Mutating a minibinder against lysozyme, step by step

The target is lysozyme: MIYVSSNEEINYSPKNYVEEVVTNIGMLLKVCKEEQPLNRDFSFDSDLIDKNINVVENRITSQLLEMFRKYEPRAILKTTEIKMTDKHNNDFDIELGIEVINIE

The starting binder is: SKKRAEAYNKLSPRQKRIFLLAAHVGNQELLKKIKEGKIGEAFEVAAENPKELWEKLKEIAKTDPNLREGVKNLTEEEFKKVFKQ

Folding the sequences together gives this model.
Amino acid sequence: MIYVSSNEEINYSPKNYVEEVVTNIGMLLKVCKEEQPLNRDFSFDSDLIDKNINVVENRITSQLLEMFRKYEPRAILKTTEIKMTDKHNNDFDIELGIEVINIE
Amino acid sequence: SKKRAEAYNKLSPRQKRIFLLAAHVGNQELLKKIKEGKIGEAFEVAAENPKELWEKLKEIAKTDPNLREGVKNLTEEEFKKVFKQ
Repeated sequence: MIYVSSNEEINYSPKNYVEEVVTNIGMLLKVCKEEQPLNRDFSFDSDLIDKNINVVENRITSQLLEMFRKYEPRAILKTTEIKMTDKHNNDFDIELGIEVINIE
Repeated sequence: SKKRAEAYNKLSPRQKRIFLLAAHVGNQELLKKIKEGKIGEAFEVAAENPKELWEKLKEIAKTDPNLREGVKNLTEEEFKKVFKQ
């Protein structure tokens, strides 16, 4: 399984088949993250923060499944994890677990 | 339309990467069509002003050394050609 994170720099000069797929997934991931719903000022209640993360995770997973199918079918999405990194700025990272396959 | 949706699948691997790169730096309308999976409409939005997308890519490359290296051999003509499908 290959992991792709939203906080990683994108390798815009991929050298092989797997790197090409990873590059494309990294670009798609950043596109999806830019529409993140955690930009709002959420309450300081930890239960509400957890529920909001679950909503965002489900939305991003659904978007990524469609985007993988349309734009990069060589990648299979296996896992999606969201981690809050800075509550003051509502920052979060997305980590994807993917499997790269050959298609023809 | 449906003809344009098939056009993405016929792009070379390099051209597909250029298309996704445009989505990565694109405007709100382009981003919306990409996220919705509306490939034909995304081509139409990008084709309306491909020079604007190109200029934005070049501007970001000034401060992103990975992007700058990745696009150093990419010409405006090659970039725009992707969206002439």

All structures and outcomes here are computed predictions, not measurements, and real binding may differ.

1. The binder mutations Leu21Phe/Leu67Tyr replace two leucines: Leu21 in helix 2 rests against target Tyr12 and Met27, and Leu67 in helix 6 also meets Tyr12. The result is predicted to grip the target far less firmly than the starting design, which remains the running best. No reliable bound arrangement emerges. Aromatic rings may crowd the space around Tyr12, though neither mutation can be blamed individually.

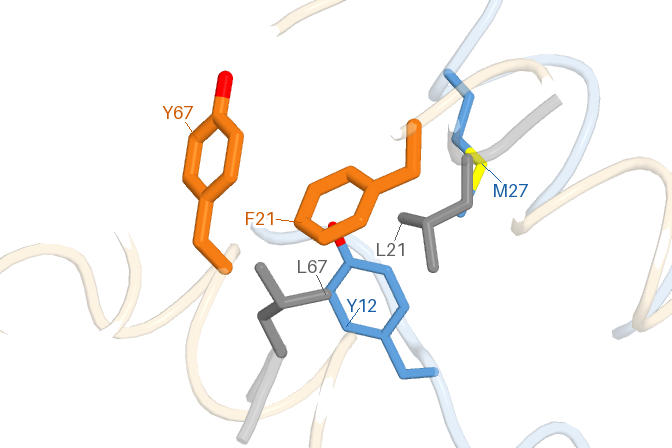
Leu21Phe/Leu67Tyr near target Tyr12 and Met27, with old side chains in gray, new ones in orange and target residues in blue. The close-ups each come from a single predicted structure, whose polar contacts are dashed; only those that persist from model to model count as bonds in the text.

2. Asn66Lys changes a residue in binder helix 6 that hydrogen-bonds to target Glu9 and touches Tyr12. It weakens predicted binding, and the binder's placement becomes uncertain. Lysine might seem a natural partner for glutamate, but a short, neutral amide may fit this target loop better.

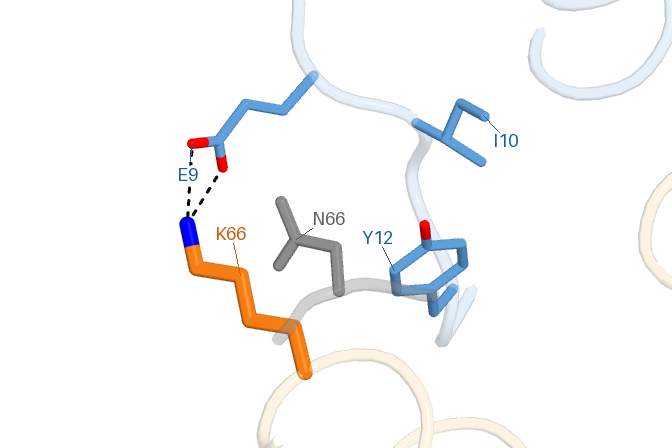
Asn66Lys beside target Glu9, Ile10 and Tyr12.

3. Gly37Val adds a side chain to a binder loop where glycine only grazes target Lys70 and Tyr71. This sequence is expected to bind more loosely. Its contacts cannot be read with confidence, but branched valine may lack room or resist a backbone shape that glycine allows.

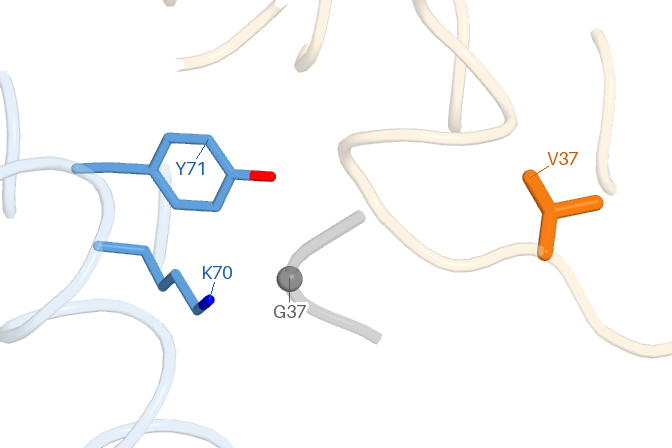
Gly37Val laid onto the earlier design's pose, with target Lys70 and Tyr71.

4. Phe19Asn replaces a ring in binder helix 2 that lies against target Tyr71. The computed verdict on binding is much worse, with no dependable complex. A small polar amide probably cannot replace the broad nonpolar surface that phenylalanine offers the tyrosine.

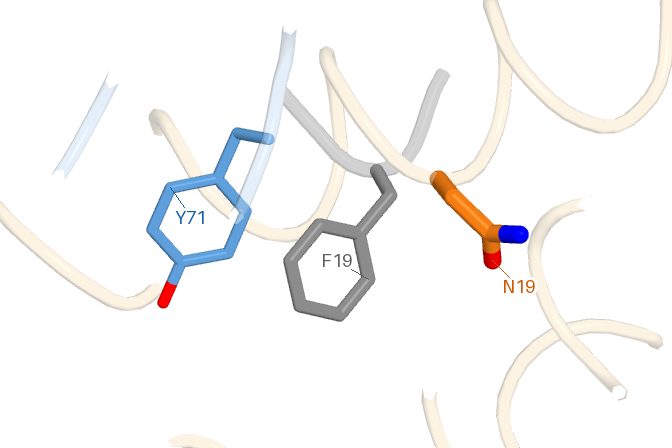
Phe19Asn laid onto the earlier design's pose, with target Tyr71.

5. Tyr8Phe removes the hydroxyl from a residue in binder helix 1 that touches target Tyr71 and hydrogen-bonds to its backbone. The modelled grip is far less firm than that of the running best, and the pose is unresolved. Since the ring remains, the hydroxyl's hydrogen bond is the likely loss.

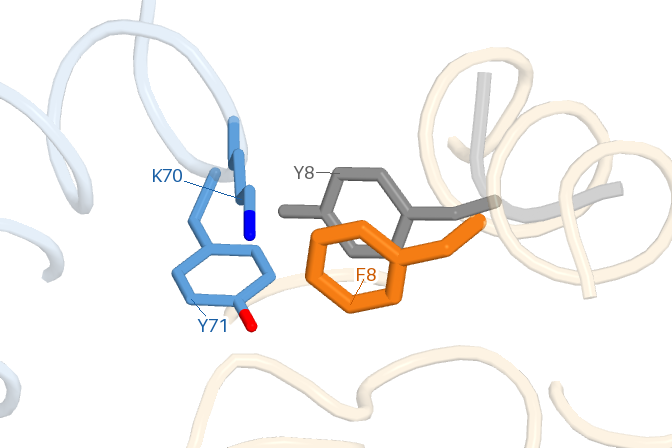
Tyr8Phe next to target Lys70 and Tyr71.

6. His24Ile alters binder helix 2, where histidine hydrogen-bonds to target Tyr12 and lies against Tyr12, Met27 and Lys30. The mutation strengthens predicted binding and joins the running best. Isoleucine gives up Tyr12 but keeps Met27 and Lys30, while binder Gly37 gains a backbone hydrogen bond to target Lys70. A nonpolar side chain plausibly suits methionine and the hydrocarbon stem of lysine well enough to outweigh the lost bond.

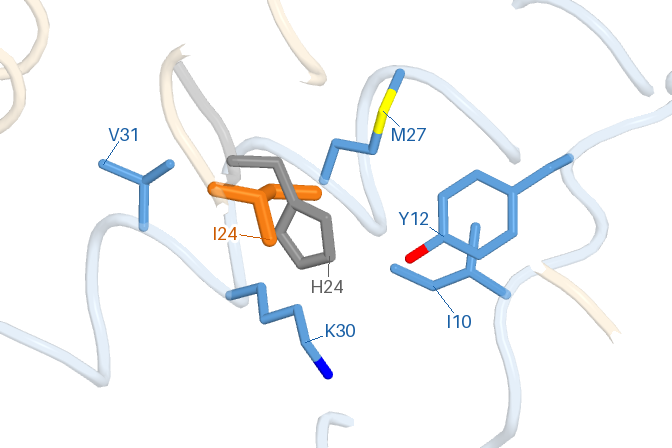
His24Ile among target Tyr12, Met27, Lys30 and Val31.

7. Leu20Ile moves the branch point of a side chain in binder helix 2 that contacts target Asn24, Met27 and Tyr71. The sequence is predicted to bind more loosely and is set aside. Isoleucine retains Asn24 and Met27 but trades Tyr71 for Leu28, suggesting that leucine's shape matters for reaching the tyrosine.

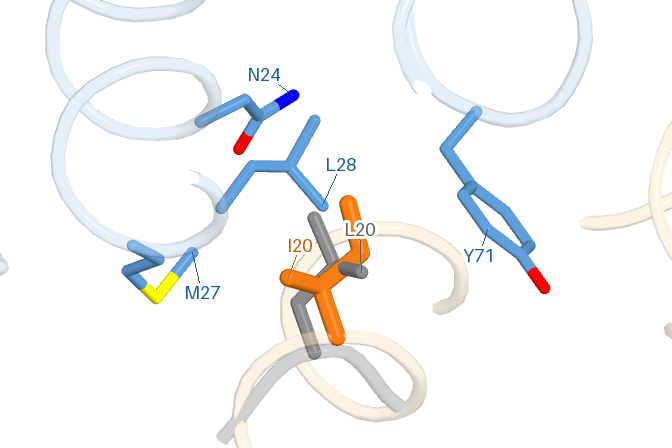
Leu20Ile with target Asn24, Met27, Leu28 and Tyr71.

8. Gly37Tyr puts a large ring on the binder loop residue whose backbone now bonds to target Lys70. Predicted binding is much worse, and no trustworthy pose results. As with valine, added bulk or reduced backbone freedom may disturb the loop's close approach.

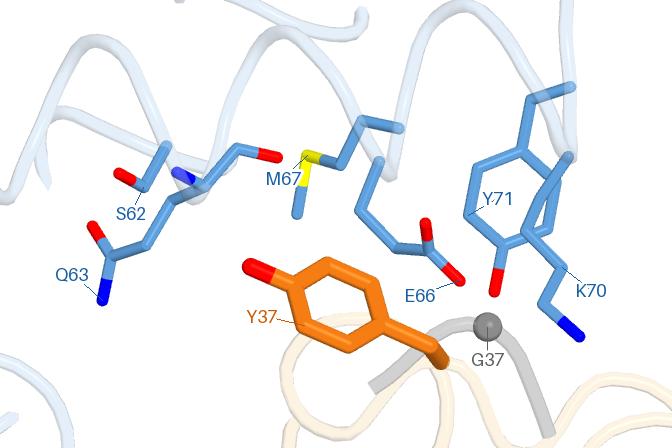
Gly37Tyr near target Glu66, Met67, Lys70 and Tyr71.

9. Gln28Lys adds a positive charge to binder helix 3, where glutamine just brushes target Glu35. It yields a binder expected to grip more firmly, which becomes the running best. The lysine makes no consistent target contact, so contacts do not explain the gain. Longer-range attraction to target Glu34 and Glu35 is one possibility.

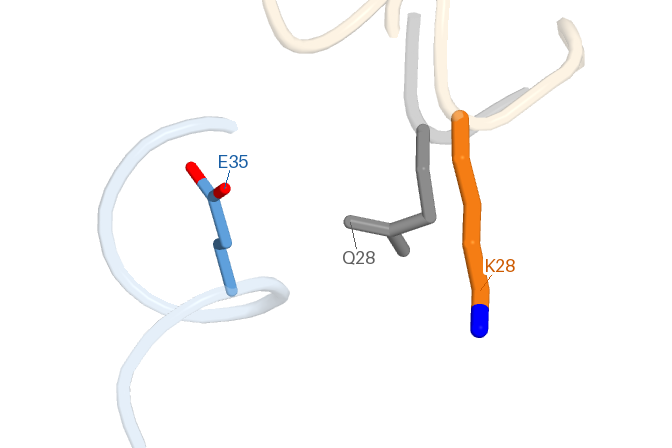
Gln28Lys and target Glu35.

10. Asn66Tyr returns to binder helix 6, where the asparagine at this stage rests against target Tyr12. It greatly weakens modelled binding, leaving the arrangement of the two proteins in doubt. Like lysine, tyrosine may be too large for this spot.

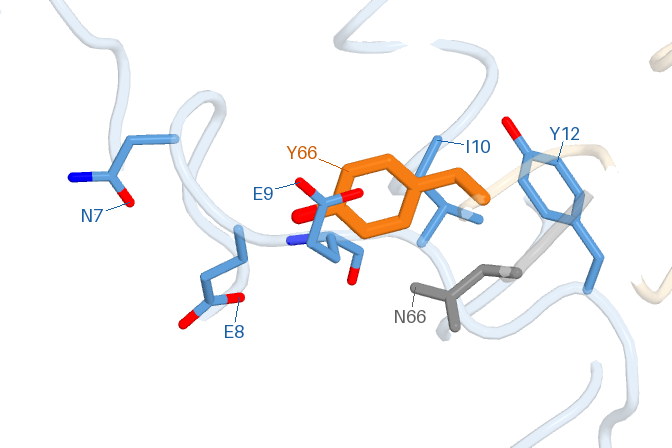
Asn66Tyr laid onto the earlier design's pose, with target Glu9, Ile10 and Tyr12.

11. Arg17Gly removes a side chain in binder helix 2 that spans target Pro14, Thr23 and Met27. The sequence is predicted to bind far more loosely, with no well-defined complex. Arginine's long stem probably supplies useful packing, and glycine may also loosen the helix.

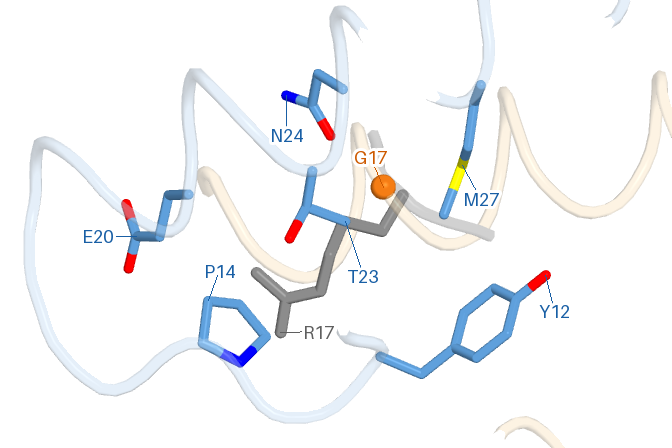
Arg17Gly facing target Pro14, Thr23 and Met27.

12. Arg17His/Gly37Ser changes both the binder arginine lying across target Pro14, Thr23 and Met27 and the loop glycine bonded to target Lys70. The computed verdict is much worse, and the new contacts are uncertain. Histidine has less reach and serine less backbone freedom than the residues they replace, but this step cannot separate their effects.

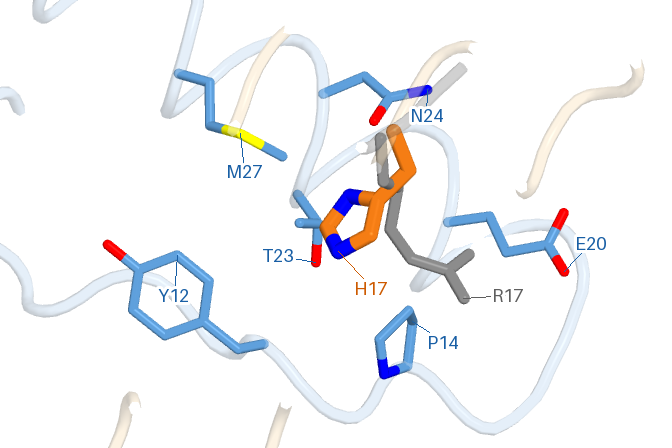
Arg17His facing target Pro14, Thr23 and Met27.

13. Arg17Val puts a short, nonpolar side chain where the binder arginine meets target Pro14, Thr23 and Met27. The expected grip is far weaker than that of the running best, and the binder cannot be placed reliably. Nonpolar character alone seems insufficient, perhaps because valine cannot span the patch and is less comfortable in a helix.

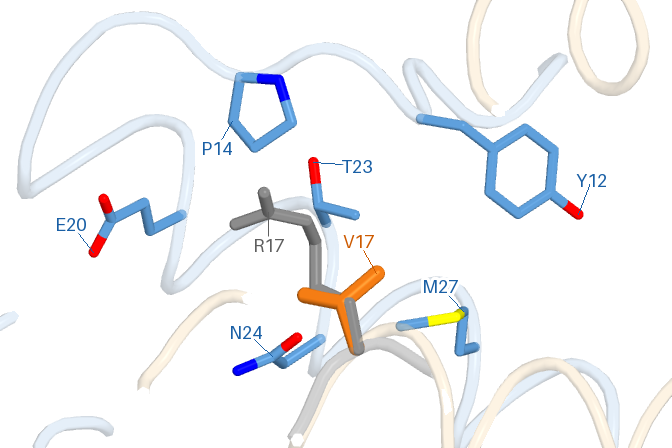
Arg17Val laid onto the earlier design's pose, with target Pro14, Thr23 and Met27.

14. Gly37Val comes up again, now in a binder carrying Ile24 and Lys28, whose loop backbone bonds to target Lys70. It sharply weakens predicted binding and gives no convincing pose. The penalty is larger than in step 3, possibly because there is now a hydrogen bond to lose.

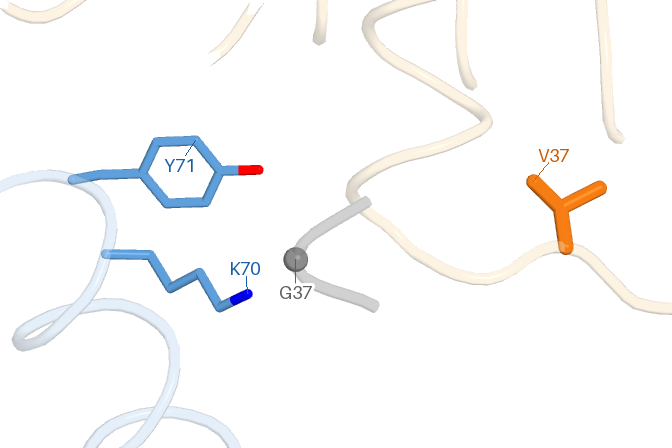
Gly37Val superimposed on the earlier design's pose, beside target Lys70 and Tyr71.

15. Ile24Pro/Lys35Gly alters two binder helices. Ile24 in helix 2 touches target Met27 and Lys30, while Lys35 in helix 3 meets target Val31 and Gln63 and forms a salt bridge with Glu35. The sequence is modelled to bind far more loosely, with no clear docking. Proline lacks the backbone NH that a helix uses, and glycine removes both packing and charge, so either or both could be responsible.

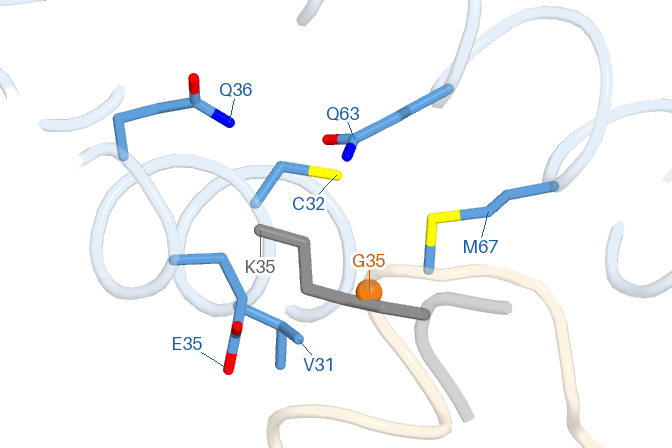
Lys35Gly with target Val31, Glu35 and Gln63.

16. Arg17Pro places proline in binder helix 2, at the position contacting target Pro14, Thr23 and Met27. Predicted binding is much worse. Proline touches target Tyr12 and Thr23, giving up Pro14 and Met27. Elsewhere, binder Pro13 gains target Glu20 and binder Ile24 gains target Val31, while binder Leu20 loses target Asn24. The helix seems to shift without making up for arginine's reach.

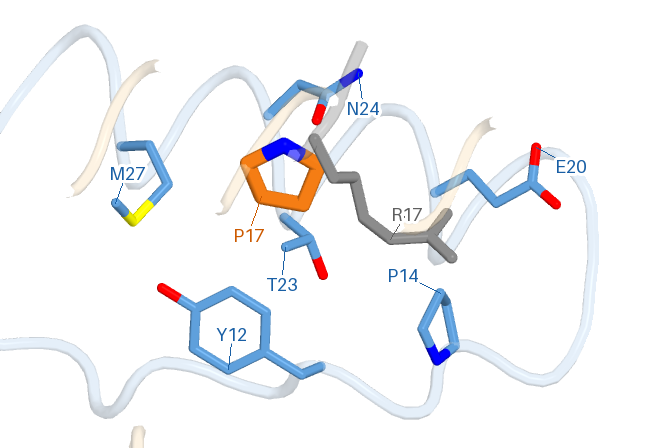
Arg17Pro among target Tyr12, Pro14, Thr23 and Met27.

17. Asn66Arg lengthens the residue in binder helix 6 that sits against target Tyr12. It yields a binder predicted to grip far less firmly than the running best. Arginine keeps Tyr12 and even forms a salt bridge with target Glu9, so the contacts do not explain the loss. Together with lysine and tyrosine, it suggests that this position tolerates bulk poorly.

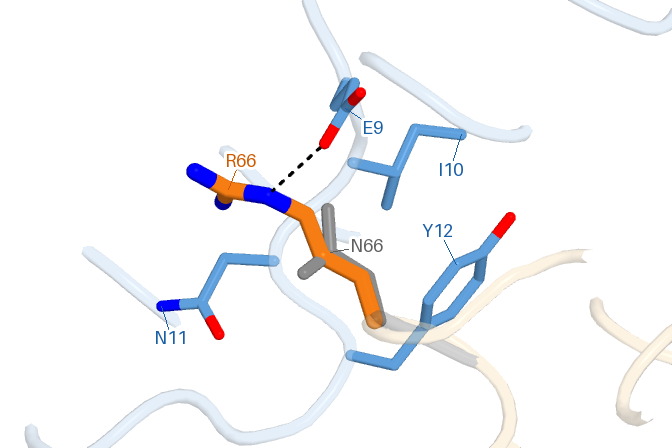
Asn66Arg beside target Glu9, Ile10, Asn11 and Tyr12.

18. Leu31Lys/Ile60Lys introduces two lysines into the binder. Leu31 in helix 3 touches target Val31, whereas Ile60 in helix 5 has no regular target contact. The pair strengthens predicted binding and is kept. Lys31 retains Val31, reaches target Glu34 and Glu35, and forms a salt bridge with Glu34, while Lys60 lies near target Lys30, a potentially repulsive pairing. Binder Lys35 also gains target Met67, and binder Asn66 bonds to the backbone of target Ile10. The salt bridge is a plausible contributor, but neither mutation is tested alone.

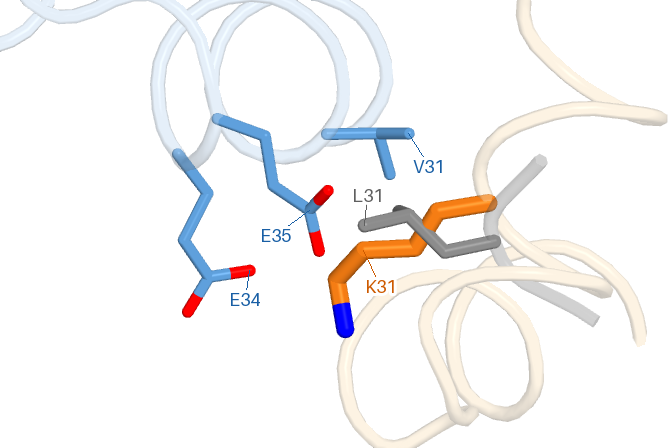
Leu31Lys with target Val31, Glu34 and Glu35.

The best design overall carries His24Ile/Gln28Lys/Leu31Lys/Ile60Lys and is predicted to bind far better than the start, with a confidently modelled interface: SKKRAEAYNKLSPRQKRIFLLAAIVGNKELKKKIKEGKIGEAFEVAAENPKELWEKLKEKAKTDPNLREGVKNLTEEEFKKVFKQ

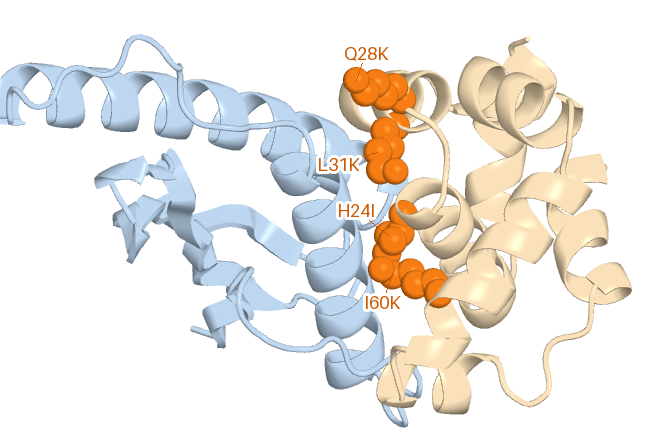
The final complex, with the target in pale blue, the binder in pale orange and the side chains that differ from the start as orange spheres.

The predictions favor a binder that surrounds target Tyr71 and covers target Met27. Binder Tyr8, Phe19, Leu20, Ile34 and Ile39 gather around Tyr71, with apparent preferences for the hydroxyl at position 8, a nonpolar ring at 19 and leucine's shape at 20. Binder Arg17, Leu20, Leu21 and Ile24 cover Met27, where a long side chain at 17 and an aliphatic one at 24 fare best.

Near target Glu34 and Glu35, the predictions favor lysines on binder helix 3, with the most direct evidence at position 28, since Lys31 arrives together with Lys60. They also favor keeping glycine at binder position 37 and a compact asparagine at 66, which in the final design hydrogen-bonds to target Glu9 and Ile10. The changes to avoid are enlarging those two residues, shortening Arg17 and giving up contacts with target Tyr71. Less certainly, because they appear only in pairs, the same goes for aromatic rings at binder positions 21 and 67, proline at 24 and glycine at 35.